Design review of a minibinder against flagellar FliJ

The target is the flagellar FliJ protein from Parasphingorhabdus, or possibly one domain of it: MKRQLSTPRRILKIRETLRKAAIGRAMAADAQVQSLEKQSTNLNSLRLTMFENADCSAAQSLAARMELGNRLLGAGEQVERAVTDARQAAAEQDRQRIAAHLDRDVMQRFVERKAAGLEQQQDRRNAANLPFRRFRKPR

The starting binder is: MGKSKKDKKDKKEKKEKKEKLRKALKKVLYFALDIYREDVKAGGKPSEELKIILDLLKSIYAQL

The two are predicted to dock like this:
């Protein structure tokens, strides 16, 4: 009886471990998305405000600040591509989290059904043996 | 699911994109630092926005 449940219970424990790991990876991926989105927004906002509050005393200083703005625009575009990649990774980790949860649930129900079936089988065997030995009287 | 080989390729590609972004941000950071130094050398008051931009670029660079 215990041997018939040993392998299914080991598989269930592995599935529980994988589920917990998938939750951790999904949380980390979401945190990465949030961090990059915040930094992209901050970078773009600061780039735009550079020209509204320009304290420039010479045309060369203004030209240098405009070139910095152009370079910040390019860097912002690269950060936005990283945001897109991070969002795709987070969606994949969320799909993996859902799959791991379902895999664990299916295995848990299998273990429970098998355990219940083995108990029922043992109960029938015990009941069939008891009446013949103790409580039967020939008539 | 042949994930072990695809996962390693995806990890390497992601790492390379991250390093490319780090290098691009580093170049922008140094360009902004040069502007800051020139402002100070000219006896001007360094722009508060430029300081904030420098701090933001350093923060993003450190997170990558």
């Amino acid at each position: 009886m215990k041997r018939q449940l040993s392998t299914p219970r080991r598989i269930l424990k592995i599935r529980e471990t994988l589920r917990k790991a998938a939750i951790g990876r999904a949380m980390a991926a979401d945190a990465q998305v949030q961090s990059l989105e915040k930094q992209s927004t901050n970078l773009n906002s600061l780039r735009l405000t550079m020209f509204e509050n320009a304290d420039c005393s010479a045309a060369q200083s203004l030209a240098a600040r405009m070139e910095l703005g152009n370079r910040l625009l390019g860097a912002g575009e690269q950060v936005e591509r990283a945001v897109t990649d991070a969002r795709q990774a987070a969606a994949e980790q969320d799909r993996q989290r859902i799959a791991a949860h379902l895999d664990r649930d299916v295995m848990q129900r299998f273990v429970e059904r098998k355990a219940a079936g083995l108990e029922q089988q043992q109960d029938r065997r015990n009941a069939a043996n008891l009446p013949f030995r103790r409580f039967r009287k020939p008539r | 699911m042949g994930k072990s080989k695809k996962d390693k390729k995806d990890k390497k590609e992601k790492k390379e994109k991250k390093e490319k972004l780090r290098k691009a941000l580093k170049k922008v950071l140094y360009f902004a630092l040069d502007i800051y130094r020139e402002d100070v050398k000219a006896g001007g008051k360094p722009s508060e926005e430029l300081k904030i931009i420098l701090d933001l670029l350093k923060s993003i660079y450190a997170q990558l």

All structures and effects on binding here are a prediction model's presumably reasonable guesses, not measurements.

The first variant is L21I+A24L+E49S. Binder L21 rests against target Q78 and V79, A24 grazes Q78, and E49 grazes T49, M50 and N53. Here is what the changes do: they raise predicted affinity greatly, making this the baseline. I21 meets target Q78 and A82, L24 settles against Q78, and S49 only brushes M50. Fuller packing around Q78 may help, though no change is isolated.

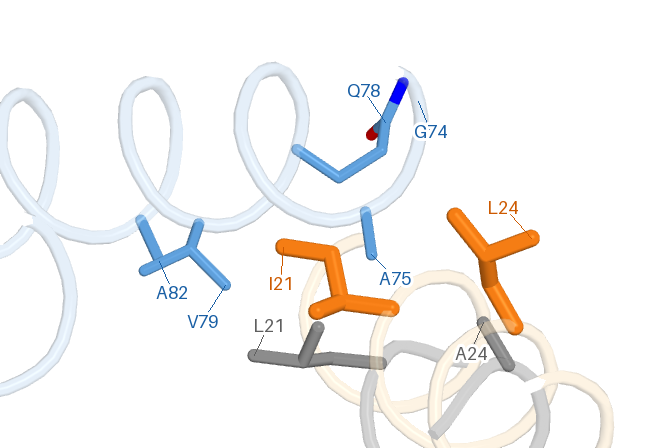
L21I+A24L near target Q78, V79 and A82, with old side chains gray, new ones orange and target residues blue. Each close-up shows one of several predicted models, with close polar atoms joined by dashes; the text counts only contacts that most of the models share.

L24S+A32N+I53V alters the binder's contacts with target Q78 (from L24), L68 (from A32), and L46, M50 and L72 (from I53). The variant loses much of its predicted affinity. It has no reliable placement, possibly because polar or smaller side chains weaken the hydrophobic face.

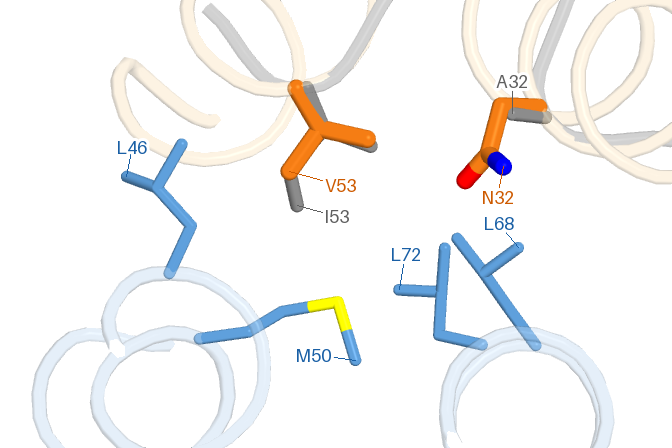
I53V+A32N laid onto the baseline pose, near target L46, M50, L68 and L72.

In A32P+I35M+K45Q+L56A, binder A32 and I35 share target L68, I35 also reaches A64 and R65, and L56 meets Q39, N42 and L43. Binder K45 has no steady partner. This one is dropped, as it is predicted to bind far worse. Its pose is uncertain, and a helix-breaking proline in the first helix is a plausible cause.

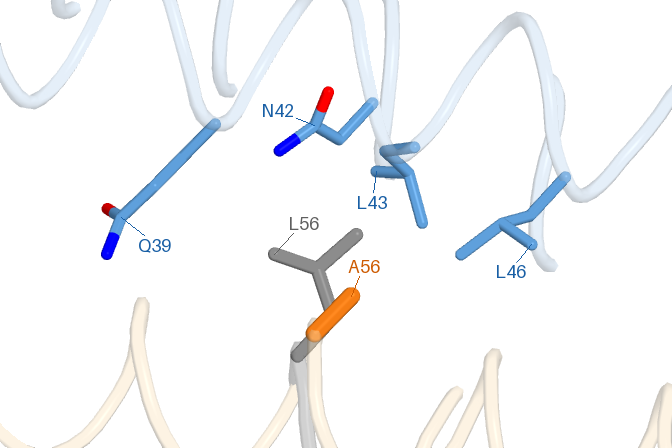
L56A laid onto the baseline pose, near target Q39, N42 and L43.

F31E+D39E+K45E+I60V replaces binder F31, which covers target E67, L68 and R71, along with D39, salt-bridged to R65, the free K45, and I60, which meets Q39. The changes sharply lower modelled affinity. No dependable pose emerges. Glutamate at 31 would remove an aromatic surface and put negative charge near target E67.

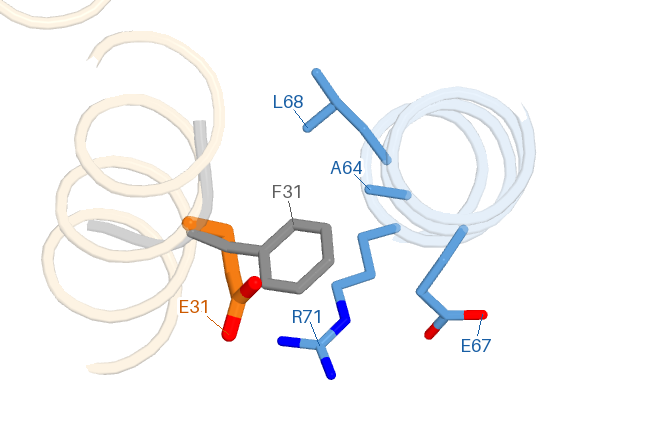
F31E laid onto the baseline pose, near target E67, L68 and R71.

Next is I21Q+L25V+L56A. Binder I21 contacts target Q78 and A82, L25 skims A75 and V79, and L56 meets Q39, N42 and L43. The variant suffers a large predicted loss of affinity. It cannot be placed with confidence, perhaps because the first helix gives up nonpolar surface.

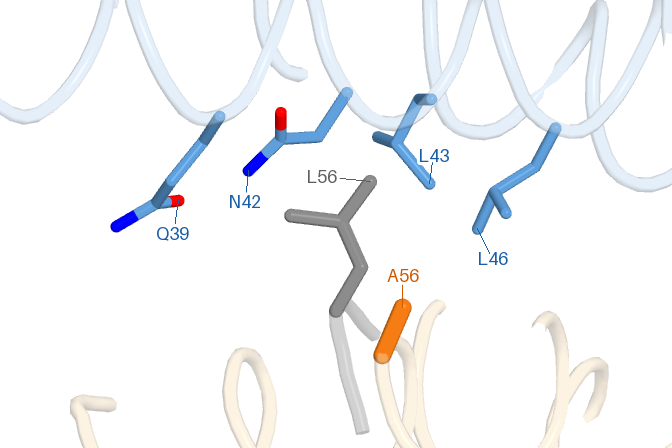
L56A beside target Q39, N42, L43 and L46.

L25M+L57G+L64I changes three binder leucines: L25 near target A75 and V79, L57 against L72, and L64 against L36. It is dropped, with far weaker binding expected. The pose is unresolved. Glycine at 57 could leave a cavity beside target L72 and loosen the second helix.

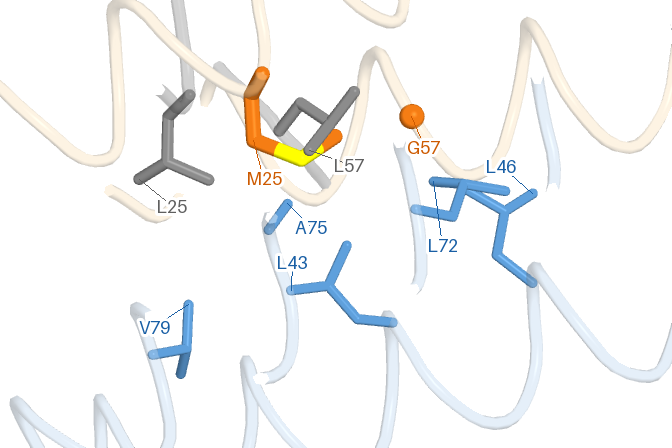
L25M+L57G near target L72, A75 and V79.

K17F+I21L+F31D replaces binder K17, salt-bridged to target D85, I21, against Q78 and A82, and F31, over E67, L68 and R71. Together they cut predicted affinity steeply. There is no trustworthy pose, but the removed lysine and another acid at 31 are both suspects.

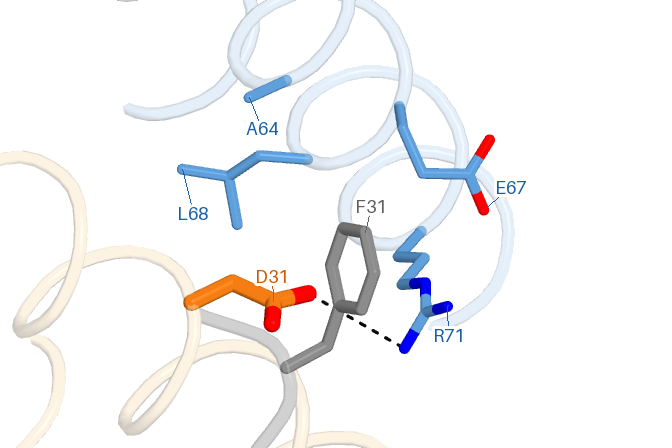
F31D beside target E67, L68 and R71.

I53V alone shortens the binder side chain that meets target L46, M50 and L72. The variant loses a great deal of computed affinity. Removing just one carbon leaves the placement uncertain, suggesting that this hydrophobic patch needs isoleucine's reach.

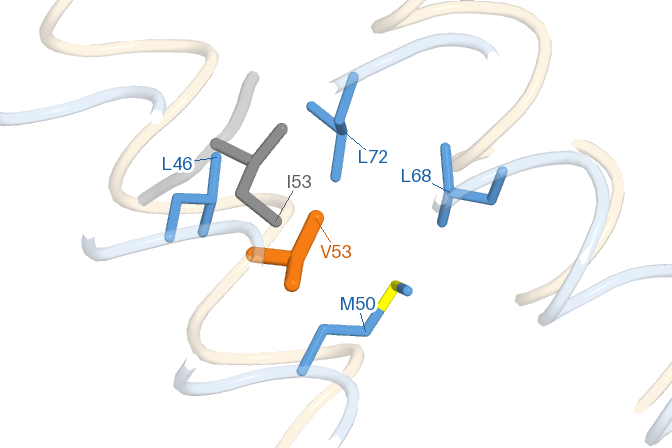
I53V among target L46, M50, L68 and L72.

In V28M+F31W+I60Q+Q63M, binder V28 contacts target R71 and L72, F31 covers E67, L68 and R71, I60 meets Q39, and Q63 hydrogen-bonds to Q32, S35 and Q39. Predicted to bind far worse, it is dropped. No clear pose results, and the bulkier residues at 28 and 31 may crowd the interface.

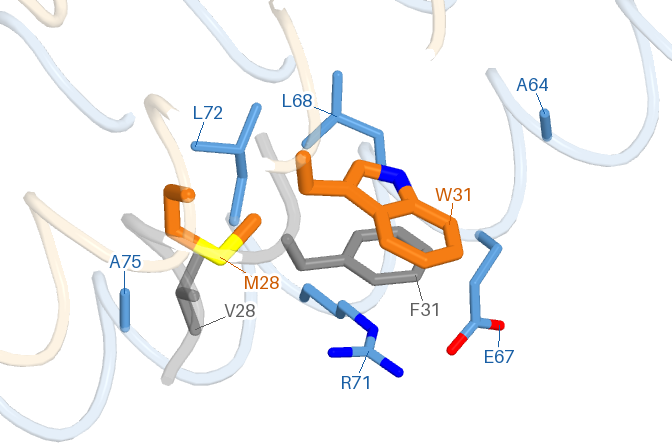
F31W+V28M near target E67, L68, R71 and L72.

L56G removes the binder side chain lying against target Q39, N42 and L43. The change raises predicted affinity and sets a new baseline. G56 only brushes target L46, but binder L24 gains A75, L25 gains L43, and S47 hydrogen-bonds to R65. Binder I52, I53 and S59 lose their respective contacts with target L46, L72 and Q39. Less bulk probably lets the helices seat differently, outweighing glycine's usual cost in a helix.

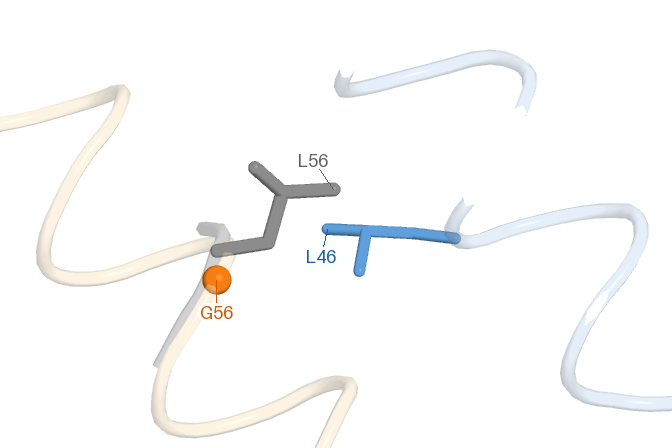
L56G near target L46, with the old binder laid onto the new pose.

In K14Q+K17Q+K26L+Q63N, binder K14 and K26 lack steady partners, K17 pairs with target D85, and Q63 hydrogen-bonds to Q39. The variant gains predicted affinity and becomes the baseline. Q17 hydrogen-bonds to target D85 and rests on A82, Q14 grazes A89, N63 grazes S35 and Q39, and L26 stays free. The fit at 17 may contribute, but the credit cannot be divided.

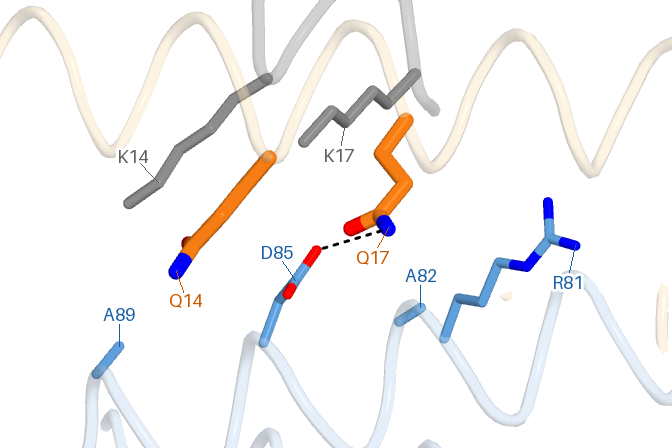
K17Q+K14Q near target A82, D85 and A89.

K3N+K18E+N63S changes binder K3, against target Q96 and near the like-charged R25, plus K18 and N63, which skim Q32 and the S35/Q39 pair, respectively. It is dropped for much weaker predicted binding. N3 disengages, E18 hydrogen-bonds to target Q32, S63 grazes Q39, and binder I52 leaves T49. These modest shifts do not explain so large a loss.

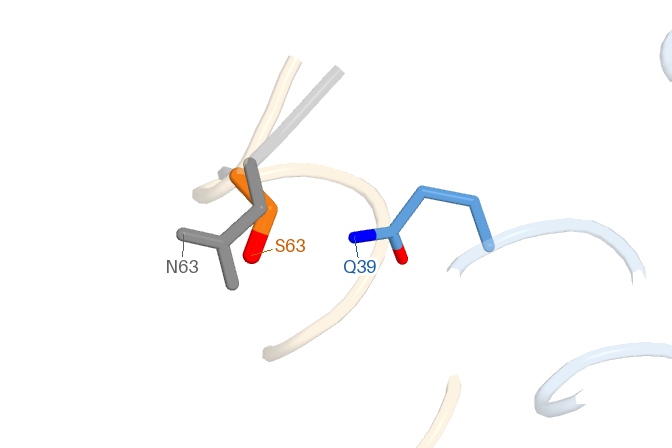
N63S beside target Q39.

In D7I+Q17E+L25I+F31Q, binder D7 skims target R25, Q93 and Q96, Q17 meets A82 and D85, L25 meets L43, and F31 covers E67, L68 and R71. The changes lower expected affinity greatly. I7 rests on target R25 and Q96, and Q31 hydrogen-bonds to R71 but leaves E67, while binder L57 loses L72. Likely costs are the missing ring and repulsion between E17 and target D85.

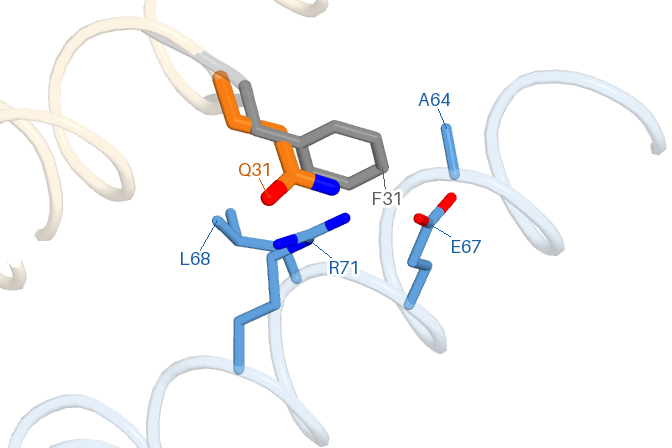
F31Q beside target E67, L68 and R71.

I60V trims a binder residue touching target Q39, N42 and L43. The variant roughly keeps its predicted affinity, so the baseline stands. V60 retains Q39 and L43, suggesting that the N42 contact is dispensable.

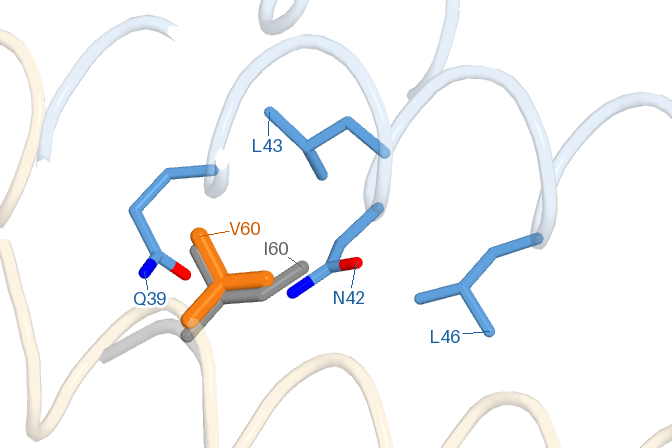
I60V near target Q39, N42 and L43.

In K3R+E48A+S49Y+I52D, binder K3 meets target Q96, E48 grazes D55, S49 hydrogen-bonds to R65, and I52 rests on T49. The prediction is no real gain or loss, and the variant is not adopted. Y49 lies against target M50 and R65, while R65 loses binder D39, S47 and L50, and D52 only skims target L46. The tyrosine's packing may offset those losses.

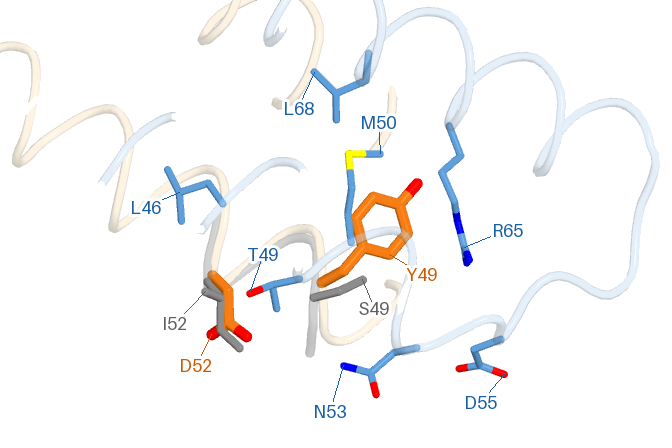
S49Y+I52D near target L46, T49, M50 and R65.

D7E+L25G+F31L+L64R changes the lightly engaged binder D7, plus L25 on target L43, F31 on E67, L68 and R71, and L64 on Q39. This reduces computed affinity severely. The binder has no credible placement, plausibly because positions 25 and 31 both shed hydrophobic bulk.

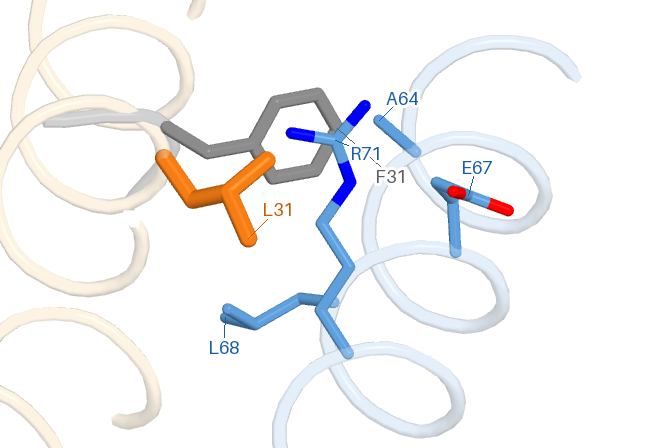
F31L laid onto the baseline pose, near target E67, L68 and R71.

In K18N+V28E+G56Y+L57M, binder K18 grazes target Q32, V28 meets R71 and L72, G56 grazes L46, and L57 contacts L46 and L72. The variant loses predicted affinity. E28 forms a salt bridge with target R71 and Y56 hydrogen-bonds to Q39, but the pose shifts: M57 disengages, and binder Q17 loses its bond to D85 and I21 its packing with Q78. The new polar contacts apparently do not repay the displacement.

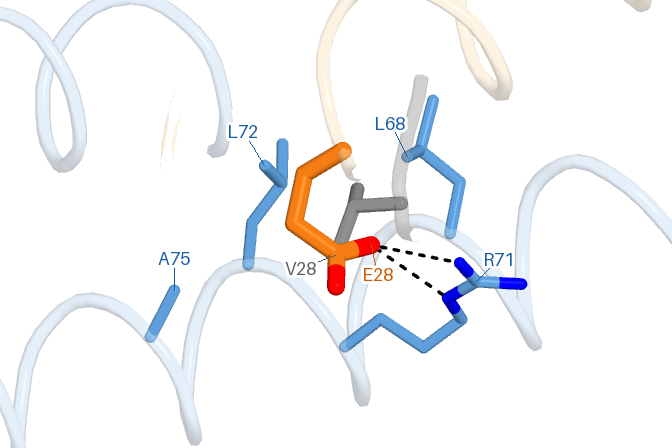
V28E near target L68, R71 and L72.

L24V+L25Y+N63D+L64M replaces binder L24, on target A75 and Q78, L25, on L43, and N63 and L64, both near Q39. Modelled binding is far worse, so it is dropped. V24 keeps its partners and Y25 hydrogen-bonds to target Q39, but D63 disengages, and binder L50 and L57 lose R65 and L72, respectively. The tyrosine may wedge the second helix away.

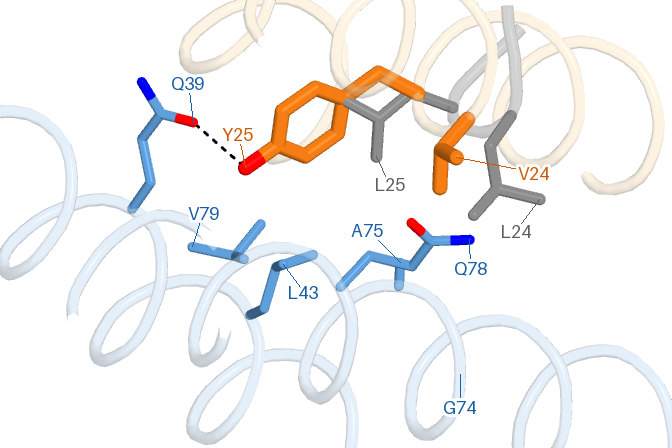
L25Y+L24V near target Q39, L43, A75 and Q78.

L64I changes the binder's terminal residue, which rests on target Q39. It leaves predicted affinity about unchanged, and the baseline stays. I64 keeps that contact and binder N63 also settles against Q39, so either branched shape seems acceptable.

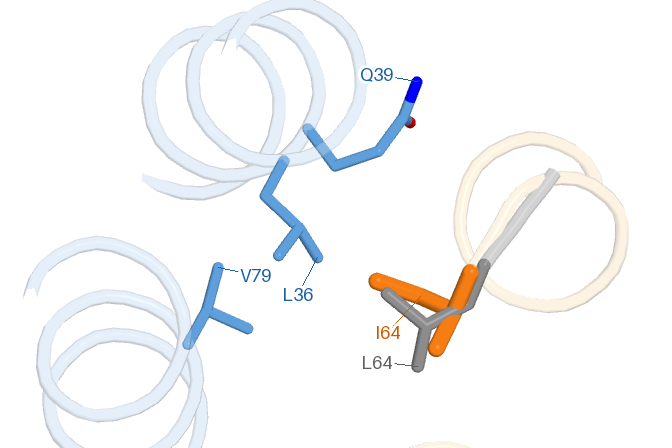
L64I near target L36, Q39 and V79.

The best design carries K14Q+K17Q+L21I+A24L+K26L+E49S+L56G+Q63N. Its interface is confidently modelled, and it is predicted to bind far better than the start: MGKSKKDKKDKKEQKEQKEKIRKLLLKVLYFALDIYREDVKAGGKPSESLKIILDGLKSIYANL

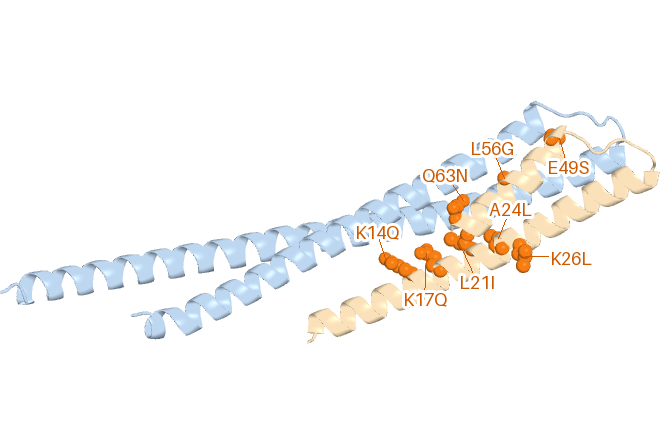
The final complex, with the target pale blue, the binder pale orange and side chains that differ from the start as orange spheres.

The predictions favor a two-helix hydrophobic face over target L43, L46, M50, L68 and L72. On the binder's first helix, that means aliphatic I21 and L24 around target Q78, L25 on L43, and compact V28 and A32 with F31 and I35 along the stretch from A64 to L72. Every variant replacing F31 fares far worse, though always alongside other changes. On the second helix, single changes support isoleucine over valine at 53 and glycine over leucine at 56. Binder L57 covers target L46 and L72, while 60 tolerates valine and 64 isoleucine.

At the edges, the predictions favor polar partners: binder Q17 for target D85, and D39, S47 and S49 for R65, although that network appears replaceable. They disfavor shortening 53 and, on evidence from combined changes only, acids at 17, 28 or 31, proline or asparagine at 32, glycine at 25 or 57, and tyrosine at 25 or 56. An added hydrogen bond or salt bridge is not expected to improve binding if the hydrophobic face is displaced along with it.